How does a protein grip a surface where greasy side chains, charged groups and exposed backbone lie side by side? That is the problem posed by this site, a patch of strands and loops on the epsilon subunit of bacterial F0F1 ATP synthase.

Target sequence: MLLKLKIADKKKLIFEGETDFCELPAQSGIEGVMPKHVNFISNLVKGLIKYKTDGTIKEIEVLSGGFAEVSNDNVNILLDS

Starting nanobody: QLQLQESGPGLVKPSETLSLTCTVSGGSVSSSGYVWGWIRQPPGKGLEWIGHILDEDFATYNPSLENRVTISVDTSKNQFSLKLSSVTAADTAVYYCARADYKGFSSHSFDVRGQGTLVTVSS

Computed backbone of the complex, before any changes:
């Protein structure tokens, strides 16, 4: 099973694809997401979004903040910058 | 019943590498849906997350330590390990290995941990 991950800022799509799991830099700490995760919303802080796709680990830098919504195996992320 | 046991030297000289192993019994380090991590408690301070690993190549580290820390898994021995390079007196702490359910994981939410081992950095 895979997550559908979408990462964008106000102007462009940064990534859209499937991932085995991802980690989010949330206010409470690093939050991990895998398929069948319960729904949640989290504010992101400076740090790295880290995910595995096609056996390869990828990282996207959160520079100033953002927002993540996890619902029905979808992870939708909007970065502030 | 799952048990975690830290092992390794209790005394490490400054600038050297701290190396610890966690032996997992009553369960498997390969079990899906779990993450395996290291935390520490310096004297008189709270717990500090060092890092965790989900599988052999997906490890995440505390940003304050990330250039000095490696966590790895040895599935054949049912173990995972910590290496922390270039240690100083600030790295003196009780070190714990730990496990968490990855669903709802937070870097401060380990549900099982070992008894801890004191590592002192001293010349």
């Amino acid at each position: 099973m895979l997550l559908k991950l979408k990462i964008a800022d106000k102007k462009k799509l940064i990534f859209e694809g499937e991932t085995d799991f991802c980690e989010l830099p949330a206010q409470s700490g690093i939050e991990g997401v895998m398929p069948k995760h319960v729904n949640f919303i989290s504010n992101l802080v400076k740090g790295l979004i880290k995910y595995k796709t096609d056996g390869t680990i990828k990282e996207i830098e959160v520079l100033s903040g953002g927002f993540a919504e996890v619902s029905n195996d979808n992870v939708n992320i909007l970065l502030d910058s | 019943q799952l048990q975690l046991q830290e092992s390794g030297p209790g005394l490490v000289k400054p600038s050297e590498t701290l190396s610890l192993t966690c032996t997992v019994s009553g369960g498997s380090v390969s079990s899906s849906g779990y993450v395996w991590g290291w935390i520490r408690q310096p004297p008189g301070k709270g717990l500090e997350w060092i890092g965790h690993i989900l599988d052999e190549d997906f490890a995440t580290y505390n940003p304050s330590l990330e250039n000095r820390v490696t966590i790895s898994v040895d599935t054949s021995k049912n173990q995972f390990s910590l290496k922390l390079s270039s240690v100083t007196a600030a790295d003196t702490a009780v070190y714990y290995c730990a496990r968490a359910d990855y669903k709802g994981f937070s870097s401060h939410s380990f549900d099982v941990r070992g008894q801890g081992t004191l590592v002192t950095v001293s010349s």

All structures and binding effects here are predicted by computation, not measured in a laboratory. Numbering runs sequentially along each chain, and residues belong to the binder unless marked as the target's.

At the outset, CDR2 lies against target F21, E23, K50 and K52, CDR3 follows the stretch from target I30 to H37, and framework W49 touches target I30. Each step mutates the working design, the best one so far.

F58 in CDR2 rests against target F21, E23, K50, Y51 and I57, while H108 in CDR3 grazes target S28. Does F58->K + H108->L reduce affinity?

Result: Yes, predicted affinity decreases, and the starting design stays. No reliable pose emerges. Lysine may be a poor substitute for a broad ring beside the target's lysines, though either mutation could be responsible.

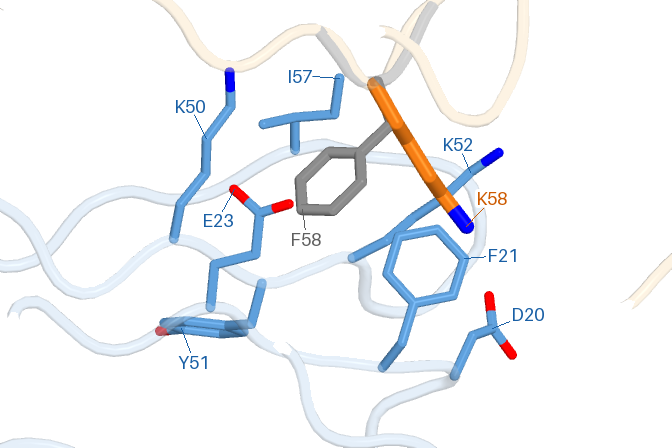
F58->K is overlaid on the earlier pose near target F21, K50 and I57, with the old side chain gray, the new one orange and target residues blue. The close-ups each come from a single predicted structure, whose polar contacts are dashed; the text follows the consensus of the predictions, so the two can differ.

G104 in CDR3 hydrogen-bonds through its backbone to target H37. How does affinity change with F58->I + G104->K, which also replaces that same ring?

Result: Predicted affinity falls, and the pair is dropped. The pose is uncertain. Isoleucine may cover too little surface, or lysine may crowd the loop.

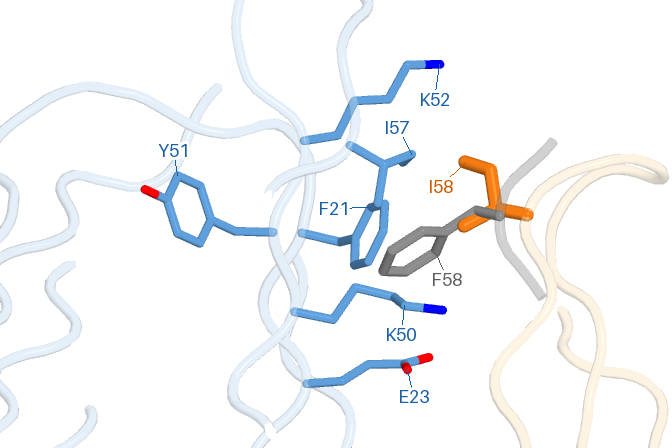
F58->I is shown among target F21, E23, K50 and I57.

In CDR3, K103 leans on target K36, and F105 pairs backbone to backbone with target G32. Is binding preserved, improved or reduced following K103->Q + F105->N?

Result: Improved, in the prediction, and both mutations join the working design. Q103 hydrogen-bonds to the backbone of target M34 and touches target H37. N105 bonds to the backbone of target S28, and through its own backbone to target E31.

G104 and S106 now pair with the backbones of target G32 and I30, and Y102 bonds to that of target C22. This resettling of the loop plausibly outweighs the loss of the salt bridges from D55 and D57 to target K52.

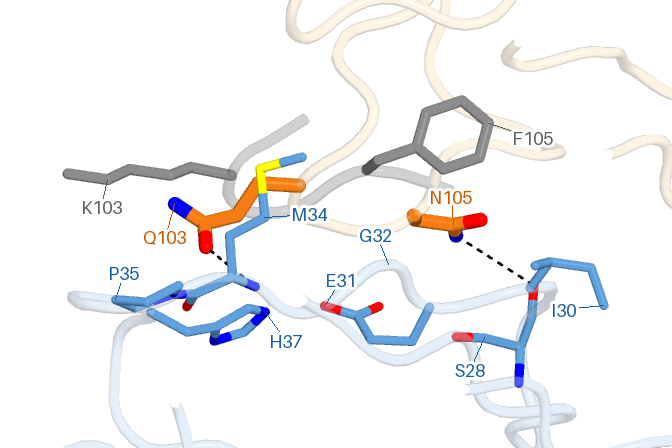
K103->Q + F105->N appears beside target S28, E31, M34 and H37.

The backbone of A59 in CDR2 bonds to target K50, while S107 in CDR3 touches target I30 and bonds to its backbone. Is the effect of A59->E + S107->M positive, negative or null?

Result: Strongly negative for predicted affinity, so neither is kept. Methionine lacks serine's hydrogen-bonding hydroxyl, but without a dependable pose the cause stays open.

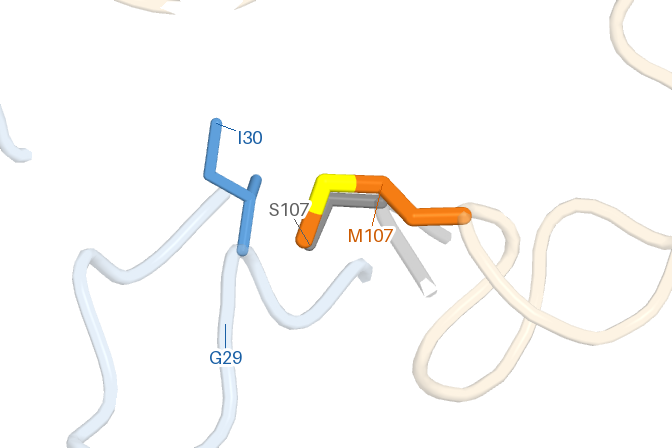
S107->M is drawn with target G29 and I30.

D101 in CDR3 has no steady partner, whereas Q103 and N105 bond to the backbone of target M34 and S28. What happens to binding with D101->P + Q103->S + N105->F?

Result: Modelled binding gets weaker, and the working design stands. No pose is settled. Serine may be too short, phenylalanine cannot supply asparagine's side-chain bond, and proline may constrain the loop.

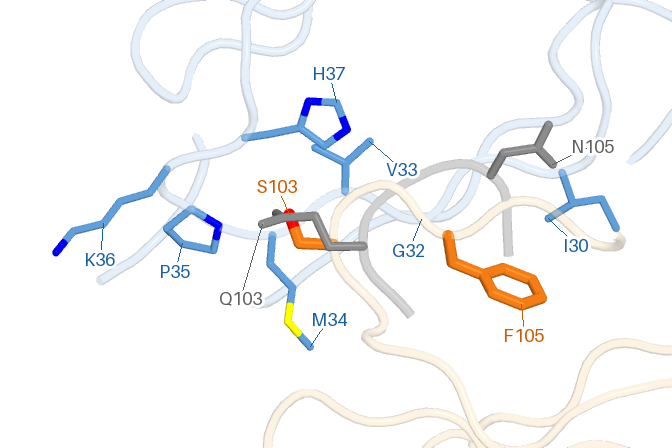
Q103->S + N105->F is shown near target G32, M34 and H37.

Q103 touches target M34 and H37, and G104 pairs with the backbone of target G32. How would you characterise the outcome of Q103->Y + G104->W?

Result: Impaired binding is predicted, and both are discarded. Large rings could keep the loop from approaching the target strand, although the geometry is unresolved.

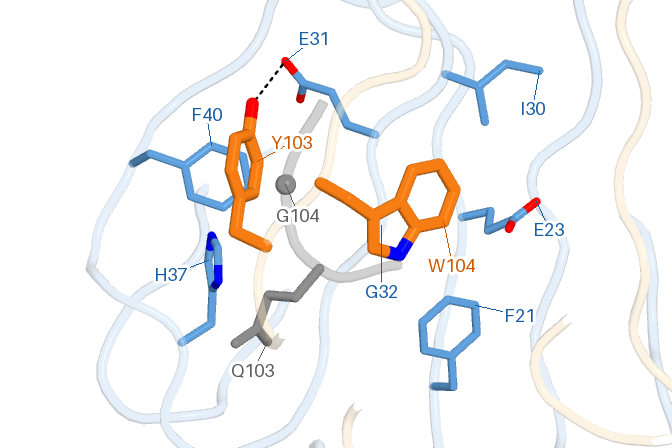
Q103->Y + G104->W appears with target E31, G32, H37 and F40.

L54 in CDR2 sits against target F21. Does L54->F reduce affinity?

Result: Yes, predicted affinity drops sharply, so leucine stays. The ring apparently fits poorly among its present neighbours, but there is no trustworthy pose to show why.

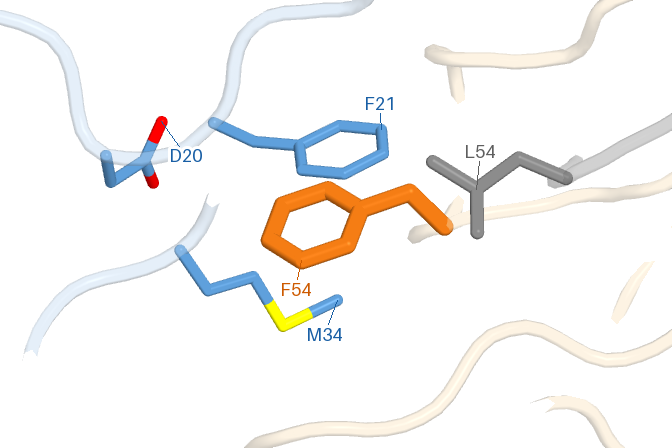
L54->F is drawn beside target D20, F21 and M34.

Q103 bonds to target M34, and N105 to target S28 and E31. What change in affinity follows Q103->R + N105->G?

Result: Predicted affinity falls steeply, and the pair is set aside. The variant cannot be placed reliably. Removing both amides may cost hydrogen bonds, and glycine may loosen the loop.

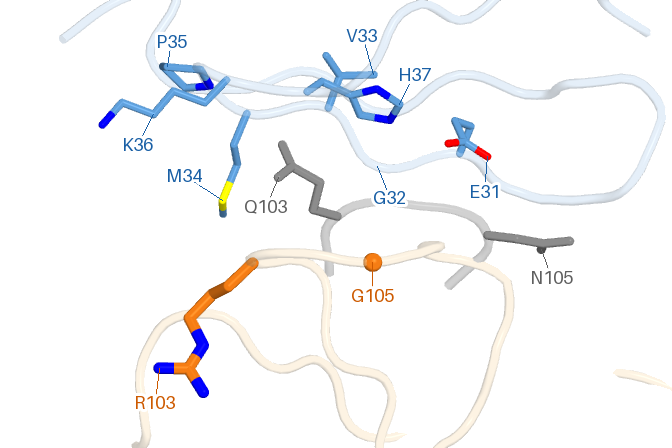
Q103->R + N105->G is overlaid on the earlier pose near target E31, M34 and H37.

In CDR2, L54 and F58 both touch target F21, while T60 hydrogen-bonds to target E23 and K50. Is binding preserved, improved or reduced following L54->D + F58->L + T60->S?

Result: Greatly reduced, by prediction, and nothing carries forward. No clear pose emerges, but a charge beside target F21 and smaller side chains nearby could all erode the packing.

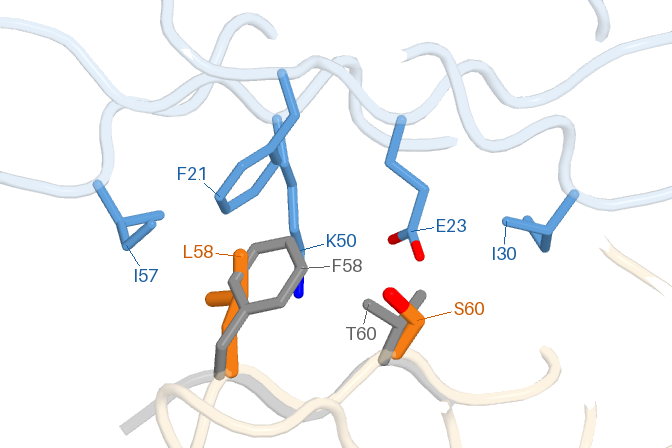
F58->L + T60->S is overlaid on the earlier pose beside target F21, E23 and K50.

G104 pairs with target G32, and H108 brushes target S28 and G29. Is the effect of G104->H + H108->S positive, negative or null?

Result: Strongly negative for computed binding, with no settled pose, and both are dropped. Lysine, tryptophan and histidine at 104 have each accompanied a loss, which suggests little room there, though none was tested alone.

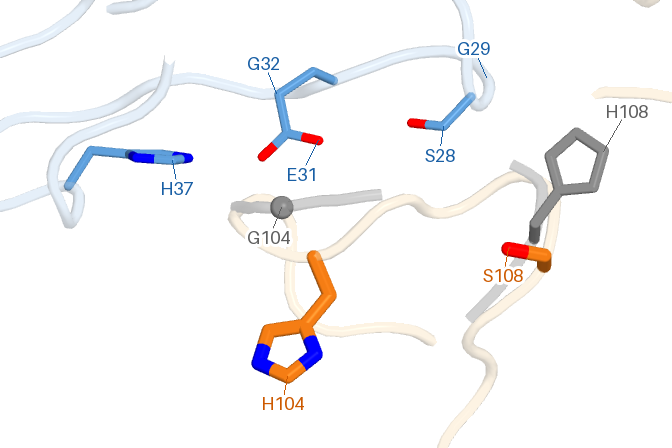
G104->H + H108->S is shown with target S28, G29, G32 and H37.

In CDR3, Y102 covers target F21, E23, G32 and M34 and bonds to the backbone of target C22. S106 bonds to the backbone of target I30. What happens to binding with Y102->R + S106->V?

Result: It improves in the model, and this becomes the working design. V106 keeps the backbone pairing and trades its hydroxyl bond for packing against target I30. R102 touches only target F21 and M34. D55 regains its salt bridge to target K52, while N105 loses its bond to target E31. Valine against isoleucine is a plausible hydrophobic gain, but the credit cannot be divided.

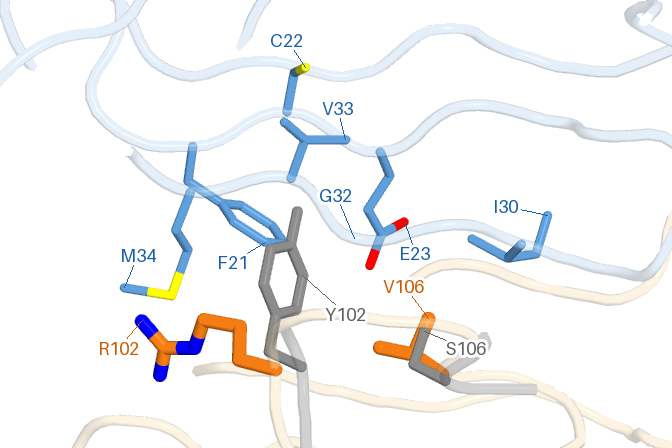
Y102->R + S106->V appears beside target F21, I30 and M34.

R102 lies against target F21 and M34, and S107 bonds to the backbone of target I30. How would you characterise the outcome of R102->Y + S107->M?

Result: Severely impaired binding is predicted, so the pair is rejected. Tyrosine recovers its broad contacts, but M107 touches target I30 without the hydrogen bond, and V106 loses its packing there. Methionine may crowd this corner, since both variants carrying it fare very poorly, though neither isolates it.

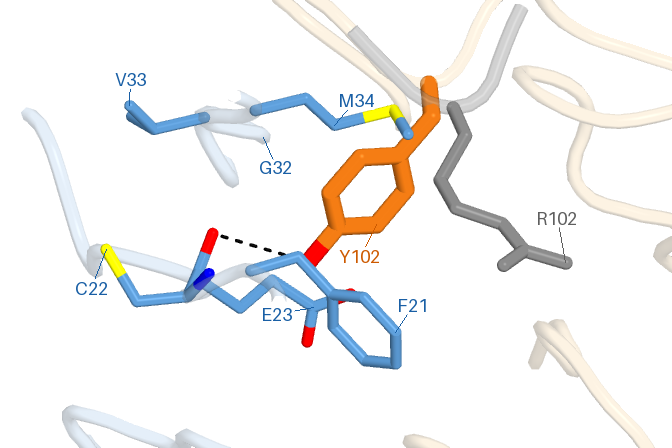
R102->Y is drawn with target F21, C22, E23 and M34.

L54 still touches target F21, which it now shares with R102. Does L54->F reduce affinity in this setting?

Result: Yes, predicted affinity decreases, and leucine remains. F54 touches target F21 just as leucine does, so the extra bulk seems to buy no new partner.

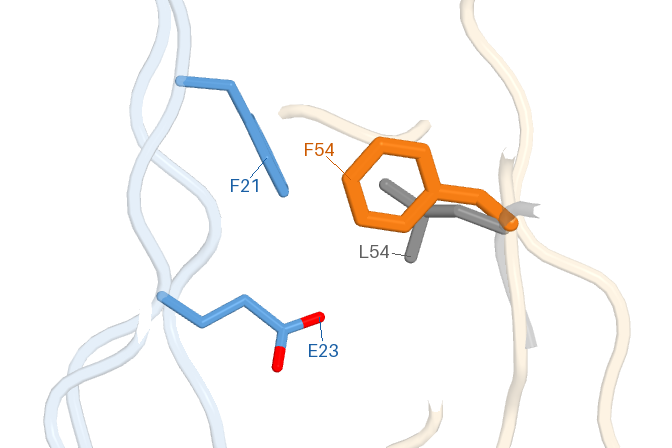
L54->F is shown near target F21 and E23.

A59 meets target K50 through a backbone hydrogen bond. How does affinity respond to A59->V?

Result: Predicted affinity rises, and V59 is carried forward. The contact is unchanged and does not explain the gain. Valine's preference for extended backbone may help hold that bond in position.

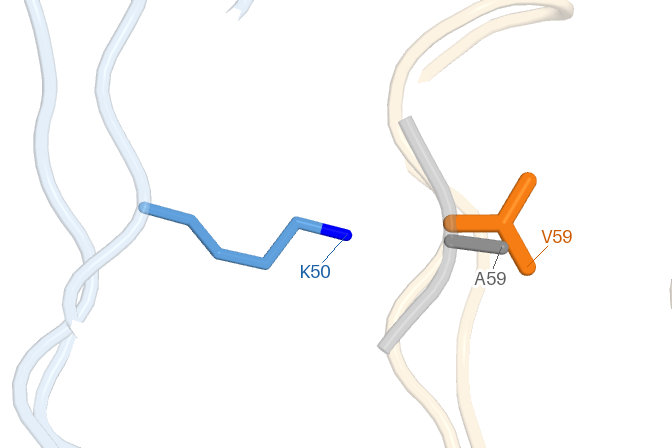
A59->V appears beside target K50.

L54 touches target F21, and R102 touches target F21 and M34. Is binding preserved, improved or reduced following L54->F + R102->F?

Result: Preserved, roughly, in the prediction, so the working design is unchanged. F54 now reaches target M34, and F102 spreads across target F21 to E23 and G32 to M34. D57 regains its salt bridge to target K52, but V106 loses its packing on target I30, perhaps offsetting the gains.

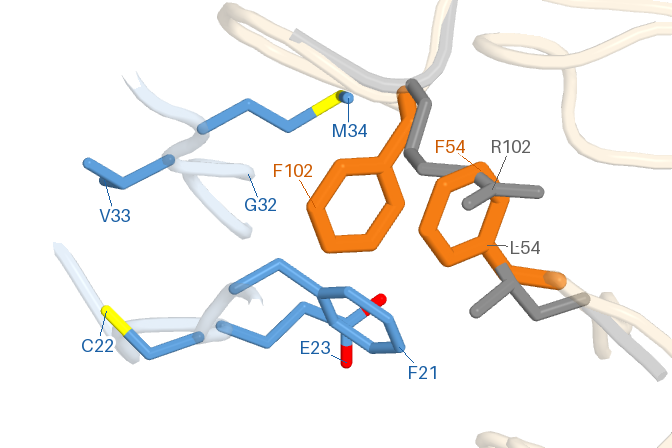
L54->F + R102->F is drawn among target F21, E23, G32 and M34.

H52 in CDR2 hydrogen-bonds to target E23 and touches target I30, while R102 rests on target F21 and M34. Is the effect of H52->Y + R102->V positive, negative or null?

Result: Strongly negative for expected affinity, and neither is retained. Y52 still bonds to target E23, and V102 keeps arginine's partners. However, neither Y52 nor V106 packs against target I30, which may account for some of the loss.

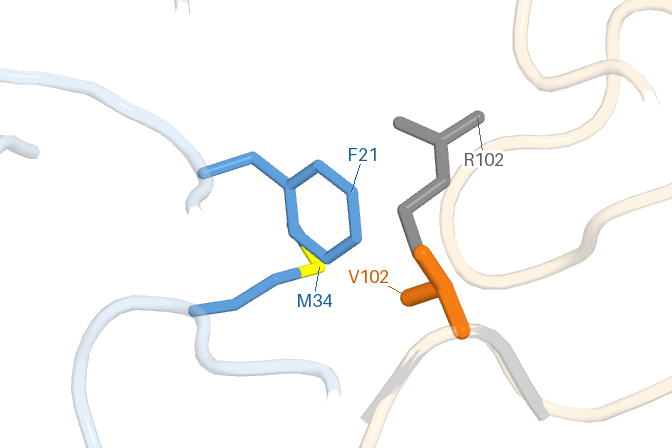
R102->V is shown with target F21 and M34.

A100 in CDR3 makes no lasting target contact, while L54 and R102 share target F21. What happens to binding with L54->F + A100->G + R102->F?

Result: Predicted binding improves, and all three enter the working design. Both rings meet target F21 and M34, and F102 also reaches target E23 and G32. D57 regains its salt bridge to target K52, and S107 lets go of target I30.

Only A100->G separates this variant from the neutral double phenylalanine variant, so glycine makes the difference in this setting. It has no steady contact either, and may instead let the loop seat the rings while V106 stays against target I30.

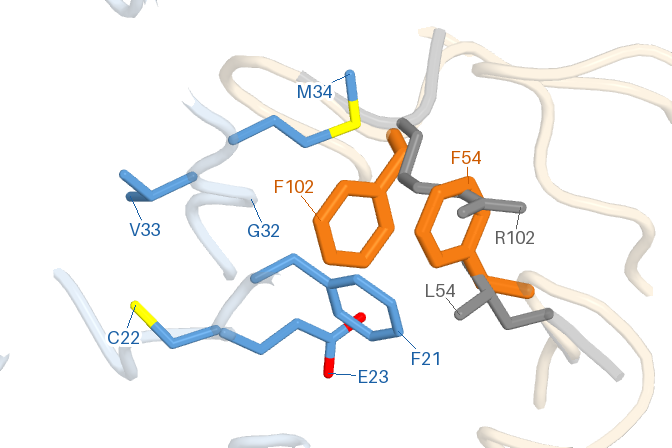
L54->F + R102->F appears with target F21, E23, G32 and M34.

F54 lies against target F21 and M34. How would you characterise the outcome of F54->W?

Result: Greatly impaired binding is predicted, and phenylalanine stays. Tryptophan keeps the same partners, but D55 leaves target F21, D57 loses its salt bridge to target K52, and F58 leaves target Y51. The larger ring probably displaces its CDR2 neighbours.

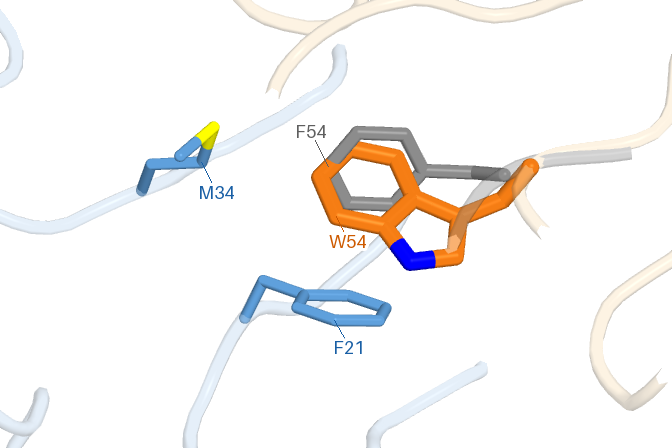
F54->W is drawn beside target F21 and M34.

The best design overall carries L54->F + A59->V + A100->G + Y102->F + K103->Q + F105->N + S106->V. It is predicted to bind far better than the start, with a confidently modelled interface.

Final sequence: QLQLQESGPGLVKPSETLSLTCTVSGGSVSSSGYVWGWIRQPPGKGLEWIGHIFDEDFVTYNPSLENRVTISVDTSKNQFSLKLSSVTAADTAVYYCARGDFQGNVSHSFDVRGQGTLVTVSS

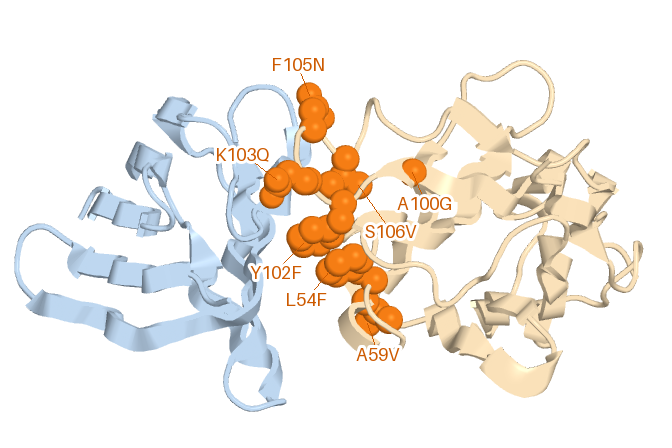
The whole final complex shows the target in pale blue and the binder in pale orange, with side chains that differ from the start as orange spheres.

What, then, does this target want? Around target F21 and M34, the predictions favor phenylalanines at 54, 58 and 102, with the pair at 54 and 102 paying off only alongside G100. They favor polar partners for the nearby charges: H52 and T60 for target E23, D55 and D57 for target K52, and the backbone of V59 for target K50. Along the target's exposed backbone, they favor the amides Q103 and N105 flanking a small G104, with hydrophobic V106 and W49 against target I30.

The predictions argue against tryptophan at 54, or phenylalanine introduced there alone. Less certainly, because these mutations always came with others, they also discourage replacing F58 or H52, enlarging G104, and putting methionine at 107.